The target is DprA-like DNA processing chain A: MTHRVLITGSRDWTDRHAVGLALQSELEKHGEILILNGMCERGADLHAHEYYLMHGSKWVREKEFPADWSRDCTSSCYHKPRYRNGERYCPLAGHLRNQAMVDFGADVCLAFPLEDSRGTYDCMKRAKKAKIPVRNLGFGGERCQPRLNYHSMPHRGCILR

The starting binder is a nanobody, numbered sequentially rather than by an antibody scheme: QWQLVESGGGLVQAGGSLRLSCTASGRGFGRYPMGWYRQTAGNEREWVAFINAEGRTAYADSVKGRFTISRDNAKNTVYLQMNSLKPEDTAVYYCARILLLGRGDPEGQYWGQGTPVTVSS

A model of the two together, with the target as the first chain:
């Protein structure tokens, strides 16, 4: 009944209008949506959360799947704990969060990768394996066109229109 | 198609209060986030406040603590209670259905002619 929309995308995704349009389109098609959100504090996850904050209703809801970066690595963890700004973190936490979203189940995955967005491509791969239709709305996807920043960045953002 | 009609503006002394109203003629009013915006001559409209379908609100920093947005879905109406008014609040006030987040502030749609507010010192 409720249409489940899995959001995945780069933490460097800047076009929040593209994320909002994609979610609005799913809402218009299906009448009621549940957004599955990995809750990264920036990028596509943040833009989807902002859509929920603005458009939340009994027809637009959100289920949060934050990564537990502070988890202890178990014997199945192939990496030593890593550090960012002096704080320890588990490098596998994002992958585990992506699998948890996919295991919950979705009717569609809306993806917003940049060229080298390893976490986003990981989530897309997991969704495809689980037979969740994936719509790539970022780099290399639907109606995506390269954009140059005025500082000649080596990677290109994608702006959907 | 939505039509929005703002009312309740006028002349008021600094420190005073006004309550603005905005009535919508569109279908499904209770489904959509609504916002208030204001505009001075020669400037772009600036977002003031929004309220979503569940009653969650947010305000621009310049009005926080002084303005309150509310809605009455049975009347297809959104309100802006403006207290402790300052001369800087002088503007034409517009309500809008919130479209999406754009370049930072919420973008609105379905603008009416607005309701003027003048705050004298």
């Amino acid at each position: 009944m409720t249409h489940r929309v899995l959001i995945t995308g780069s933490r460097d995704w800047t076009d929040r209008h593209a994320v909002g349009l994609a979610l609005q389109s799913e809402l218009e098609k299906h009448g009621e949506i549940l957004i599955l959100n990995g809750m990264c504090e920036r990028g596509a996850d943040l833009h989807a959360h902002e859509y929920y904050l603005m458009h939340g209703s009994k027809w637009v809801r959100e289920k949060e799947f934050p990564a537990d970066w502070s988890r202890d690595c178990t014997s199945s963890c192939y990496h030593k704990p890593r550090y960012r700004n002096g704080e320890r973190y588990c490098p596998l936490a994002g992958h585990l969060r992506n699998q948890a979203m996919v295991d919950f189940g979705a009717d569609v995955c809306l993806a917003f990768p940049l060229e080298d967005s390893r976490g986003t491509y990981d989530c897309m791969k997991r969704a495809k394996k689980a037979k969740i239709p994936v719509r790539n709305l970022g780099f290399g996807g639907e109606r995506c066109q390269p954009r140059l920043n005025y500082h000649s960045m080596p990677h290109r953002g994608c702006i959907l229109r | 198609q939505w039509q929005l009609v703002e009312s309740g503006g006028g002349l008021v002394q600094a420190g005073g209060s006004l309550r603005l109203s905005c009535t919508a003629s569109g279908r499904g009013f209770g489904r959509y986030p609504m916002g208030w915006y204001r505009q001075t001559a020669g400037n772009e409209r600036e977002w003031v406040a929004f309220i979503n379908a569940e009653g969650r609100t947010a305000y621009a920093d310049s009005v926080k603590g002084r303005f309150t947005i509310s809605r009455d879905n049975a009347k297809n109406t959104v309100y802006l209670q403006m207290n402790s008014l300052k001369p800087e609040d002088t503007a034409v006030y517009y309500c809008a259905r919130i479209l999406l987040l754009g370049r930072g502030d919420p973008e609105g749609q379905y603008w009416g002619q607005g309701t003027p507010v003048t705050v004298s010192s």

All structures and binding changes here are computed predictions, not laboratory measurements.

Problem: Binder Glu54, in CDR2, rests against target loop residues Gly56 and Ser57. What does p.Glu54Asn do?

Solution: It is predicted to strengthen binding, and the variant becomes the working design. Asn54 keeps the Ser57 contact and hydrogen-bonds to the Gly56 backbone. A shorter polar side chain probably fits this loop better.

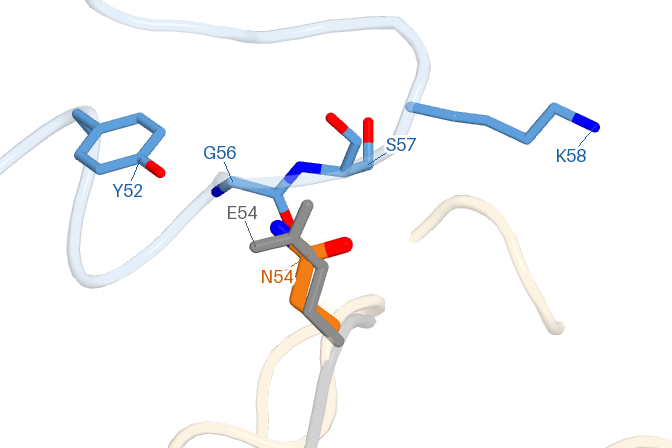
The p.Glu54Asn site beside target Gly56, Ser57 and Lys58, with the old side chain gray, the new one orange and target residues blue. Only one of the repeated predictions is pictured each time, with dashes for its possible hydrogen bonds; some don't hold up in repeat predictions, and the text doesn't count them.

Problem: The next trial combines p.Tyr32Phe in CDR1, p.Asn54Asp and p.Ala58Lys in CDR2, and p.Asp105Gly in CDR3. Of the old residues, only Asn54 steadily touches the target. How does the set fare?

Solution: It scores above the working design, and all four mutations are kept. In a shifted pose, Phe32 meets target Gln24, Leu27 and Glu28, while Asp54 hydrogen-bonds to the target's Lys58 backbone. Binder Arg97 gains a salt bridge to Glu28, and binder Asn52 switches its hydrogen bond from target Leu53 to Gly56. No single mutation can take the credit.

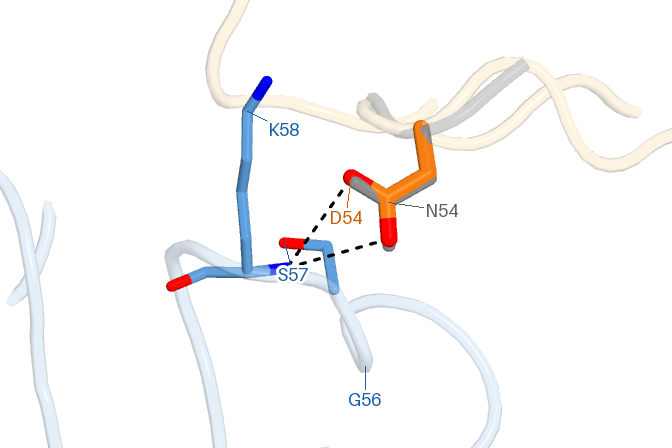
The p.Asn54Asp site near target Gly56, Ser57 and Lys58, with the old binder laid onto the new pose.

Problem: Binder Gly108, in CDR3, only grazes target Tyr150. What follows from p.Gly108Glu?

Solution: It is predicted to weaken binding greatly and is dropped. Glu108 finds no steady partner, and binder Ile98, Leu101 and Pro106 lose contacts. The loop may need glycine's small size or backbone freedom.

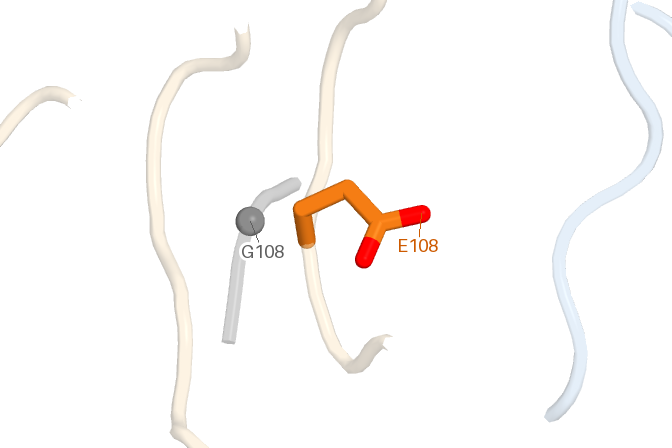
The p.Gly108Glu site, with no target residue close enough to draw.

Problem: What if the same glycine gives way to an uncharged residue, through p.Gly108Met?

Solution: The variant scores far below the working design, so glycine stays. Met108 merely brushes target Tyr150, while binder Ile98, Pro106 and Glu107 lose contacts. Loop shape now seems a likelier explanation than charge alone.

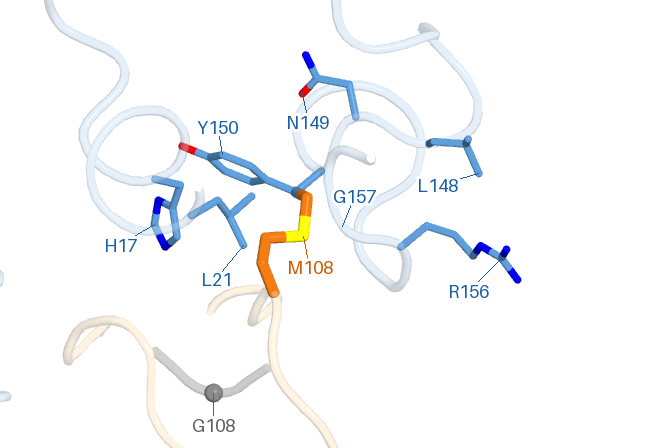
The p.Gly108Met site near target His17, Leu21 and Tyr150, with the old binder laid onto the new pose.

Problem: Binder Arg97, in CDR3, forms a salt bridge with target Glu28. How does p.Arg97Asn fare?

Solution: It is predicted to diminish binding sharply and is set aside. No reliable pose emerges. Short, neutral asparagine presumably cannot replace arginine's reach and positive charge.

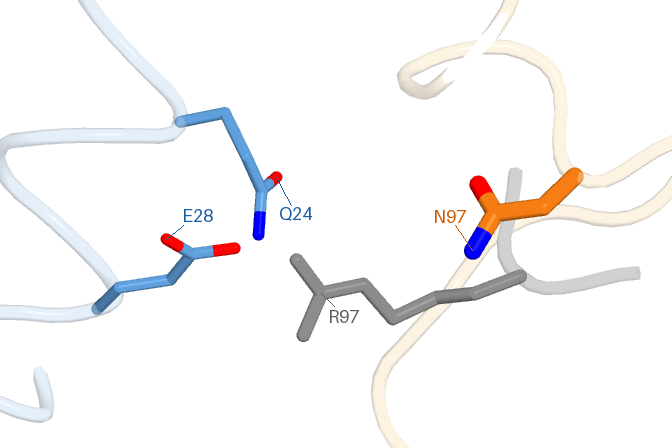
The p.Arg97Asn site with target Gln24 and Glu28.

Problem: Binder Arg56, in CDR2, lightly touches target Leu53 and Gly56. What does reversing its charge with p.Arg56Glu do?

Solution: Predicted binding is essentially unchanged, and arginine stays. Glu56 makes no lasting contact, suggesting that charge matters little at this edge.

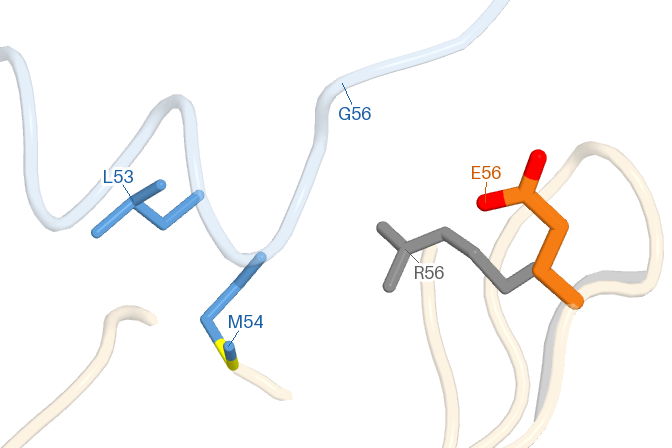
The p.Arg56Glu site with target Leu53, Met54 and Gly56.

Problem: Binder Gln109, in CDR3, lies against target Leu21 and hydrogen-bonds to target Gln24. What comes of p.Gln109Tyr?

Solution: It is predicted to boost binding and joins the working design. Tyr109 keeps the Leu21 contact. Target Gln24 now engages binder Arg97 instead of positions 32, 98 and 109, and binder Leu99 gains contact with target Tyr51. The aromatic ring may cover the nonpolar leucine better, though the rearranged neighbors could also contribute.

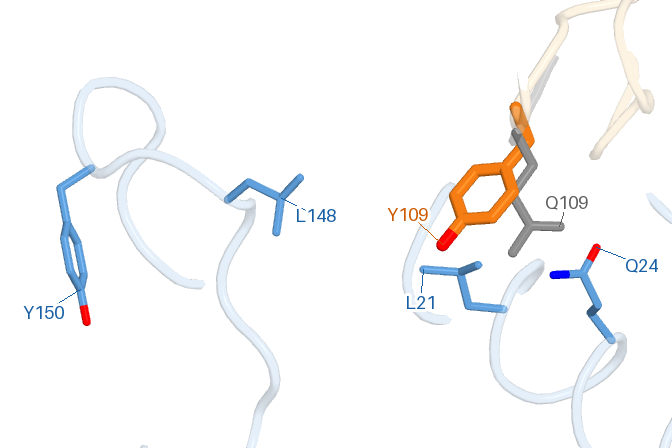
The p.Gln109Tyr site with target Leu21, Gln24, Leu148 and Tyr150.

Problem: Binder Leu100, in CDR3, sits against target Arg16 and Glu50. What is the effect of p.Leu100Ala?

Solution: It is predicted to weaken binding, so leucine remains. Alanine only skims the target, binder Leu99 loses target Tyr51, and binder Leu101 loses its backbone hydrogen bond with Glu50. Leucine's bulk probably helps seat its neighbors.

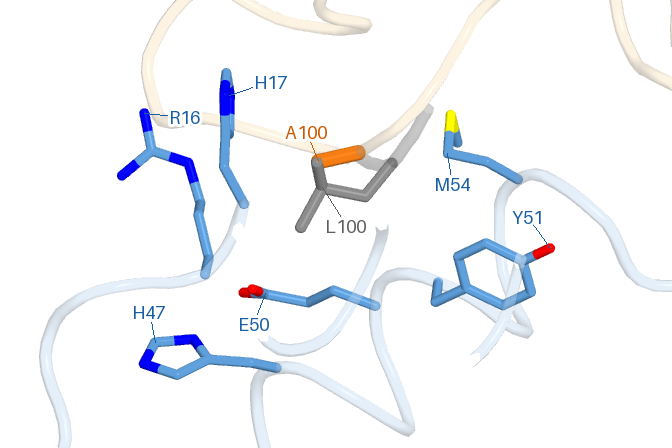
The p.Leu100Ala site with target Arg16, His17, Glu50 and Met54.

Problem: This trial joins p.Asp54Glu and p.Lys58Asn in CDR2 with p.Gly105Pro and p.Tyr109Asp in CDR3. Asp54 contacts target Ser57 and Lys58, Tyr109 contacts target Leu21, and the other two have no steady partner. What results?

Solution: The set scores far below the working design and is discarded. The pose shifts, with Glu54 keeping the loop contacts and Asp109 trading Leu21 for a hydrogen bond to target Gln24. Losing the ring may matter, but its effect is not isolated.

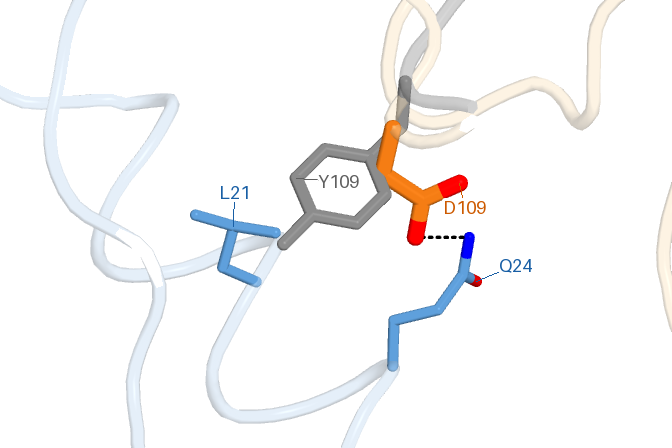
The p.Tyr109Asp site near target Leu21 and Gln24, with the old binder laid onto the new pose.

Problem: Binder Glu107, in CDR3, makes a salt bridge with target Arg16 and a hydrogen bond to target His17. How does p.Glu107Ser compare?

Solution: It is predicted to weaken binding substantially and is not kept. Ser107 just brushes His17, the pose moves, and contacts are lost in all three CDRs. The carboxylate likely anchors the binder to this helix.

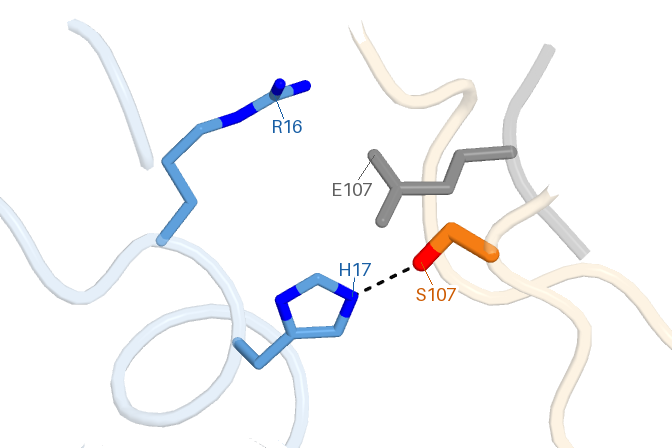
The p.Glu107Ser site with target Arg16 and His17.

Problem: Binder Arg31, in CDR1, leans on target Gly31 and Trp59 and hydrogen-bonds to that glycine's backbone. What happens with p.Arg31His?

Solution: It scores about level with the working design, which keeps arginine. Histidine makes the same contacts, probably because it too offers a flat surface and a hydrogen-bond donor.

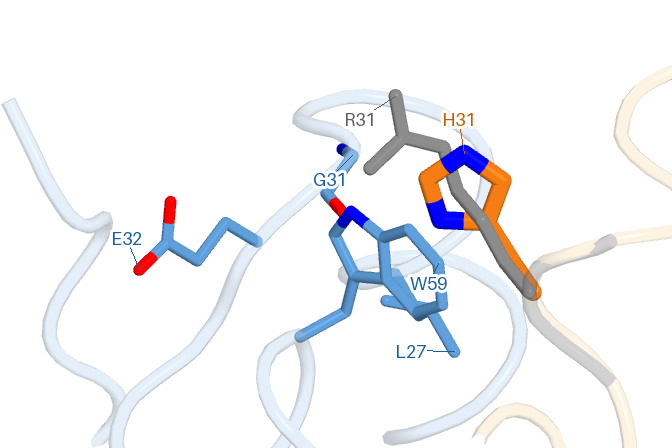
The p.Arg31His site with target Leu27, Gly31, Glu32 and Trp59.

Problem: Consider p.Asp54Leu in CDR2 with p.Arg97Asn, p.Ile98His and p.Leu101His in CDR3. On the target, Asp54 contacts Ser57 and Lys58; Arg97 contacts Gln24 and Glu28; Ile98 contacts Met54 and His55; and Leu101 contacts Arg16, Glu50, Leu53 and Met54. What is their joint effect?

Solution: They are predicted to diminish binding greatly, and none is kept. The binder cannot be placed with confidence. Since p.Arg97Asn did this alone earlier, it may suffice here, leaving the other mutations unjudged.

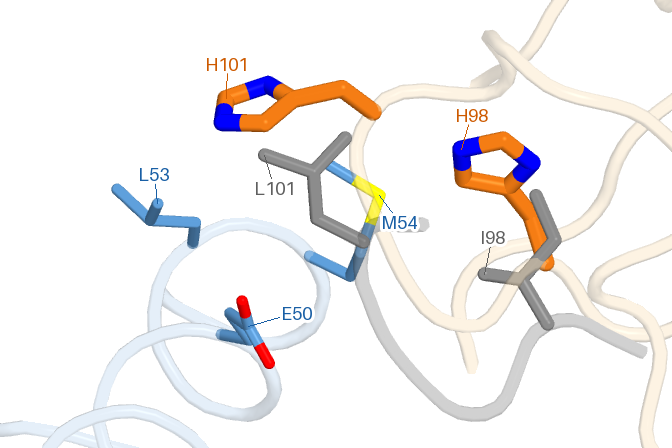
The p.Leu101His and p.Ile98His sites near target Glu50, Leu53 and Met54, with the variant laid onto the earlier design's pose.

Problem: Another trial combines p.Asn52Lys in CDR2 with p.Ile98Val, p.Gly108Pro and p.Tyr109Asp in CDR3. On the target, Asn52 bonds to Gly56, Ile98 meets Met54 and His55, and Tyr109 meets Leu21, while binder Gly108 has no steady partner. Where does this variant land?

Solution: It scores below the working design and is left behind. Lys52 reaches target Leu53 and Met54, Val98 keeps isoleucine's contacts, Pro108 grazes target His17, and Asp109 touches target Leu21 and Gln24. Binder Asp54 loses its hold on the target loop, which may contribute, but no one mutation can be blamed.

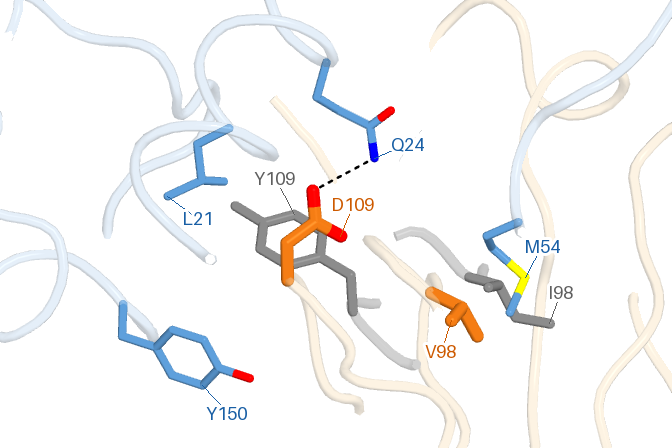
The p.Tyr109Asp and p.Ile98Val sites with target Leu21, Gln24, Met54 and Tyr150.

Problem: Binder Leu99, in CDR3, nestles among target His17, Gly20, Leu21, Gln24 and Tyr51, and its backbone bonds to target His55. What does p.Leu99Asn do?

Solution: It is predicted to weaken binding severely, so leucine stays. No dependable pose is found. Asparagine is near leucine in size, but burying its polar amide between these helices is probably costly.

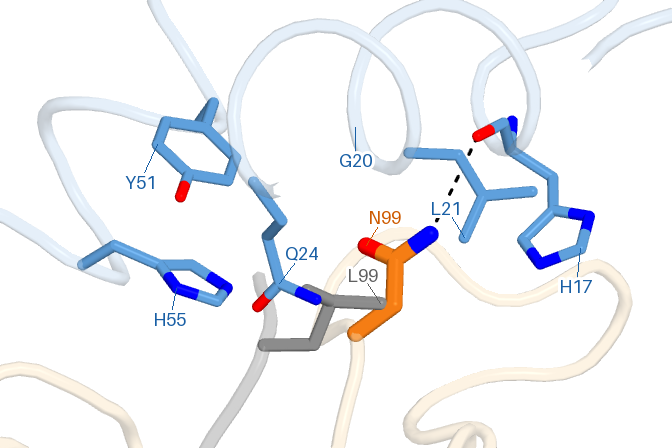
The p.Leu99Asn site with target His17, Gly20, Leu21, Gln24, Tyr51 and His55.

Problem: Binder Pro33, in CDR1, presses against target Met54 and His55. How does p.Pro33Glu turn out?

Solution: It scores far below the working design and is rejected. Glu33 hydrogen-bonds to His55, but the pose shifts and binder Phe50, Asn52 and Asp54 lose contacts. A compact nonpolar ring probably suits the methionine better than a long, charged side chain.

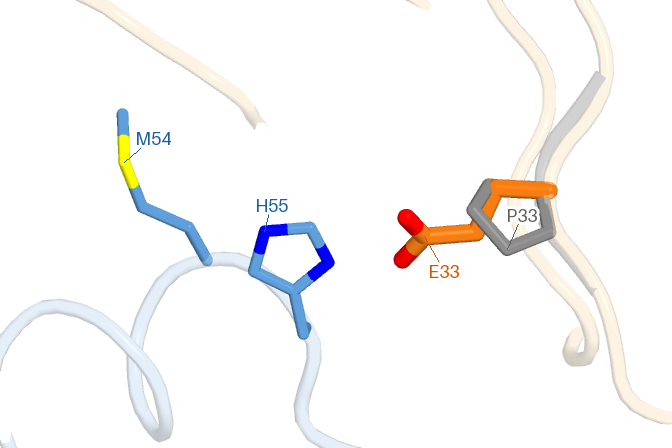
The p.Pro33Glu site near target Met54 and His55, with the old binder laid onto the new pose.

The best design of the series carries p.Tyr32Phe, p.Glu54Asp, p.Ala58Lys, p.Asp105Gly and p.Gln109Tyr, and is predicted to bind far more strongly than the start: QWQLVESGGGLVQAGGSLRLSCTASGRGFGRFPMGWYRQTAGNEREWVAFINADGRTKYADSVKGRFTISRDNAKNTVYLQMNSLKPEDTAVYYCARILLLGRGGPEGYYWGQGTPVTVSS

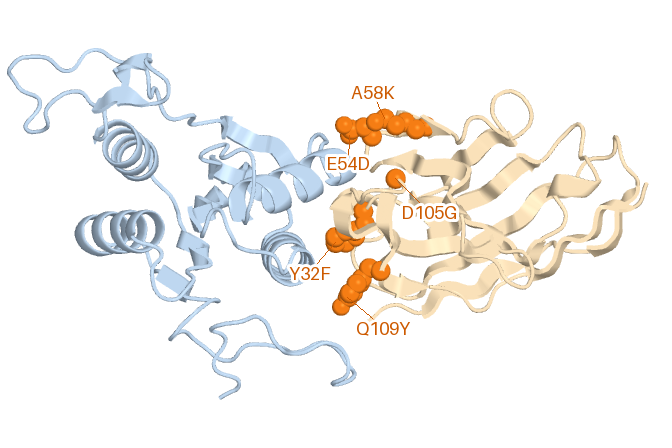
The whole final complex, with the target pale blue, the binder pale orange and side chains that differ from the start as orange spheres.

The predictions favor a binder whose CDR3 lays nonpolar side chains across the target's helices, notably Leu99 and Leu100, flanked by Ile98 and Leu101 with their backbone hydrogen bonds. Two charges frame this patch: binder Arg97 against target Glu28, and binder Glu107 against target Arg16. They also favor tyrosine at binder position 109, glycine at 108 and a compact proline at 33. A short polar residue at binder position 54 suits the target's loop backbone, while Phe32 adds packing whose separate worth is untested.

Binder position 31 tolerates histidine, and 56 tolerates glutamate. The predictions argue against removing either salt bridge, making position 99 polar, trimming 100, enlarging 108 or placing a long acidic side chain at 33.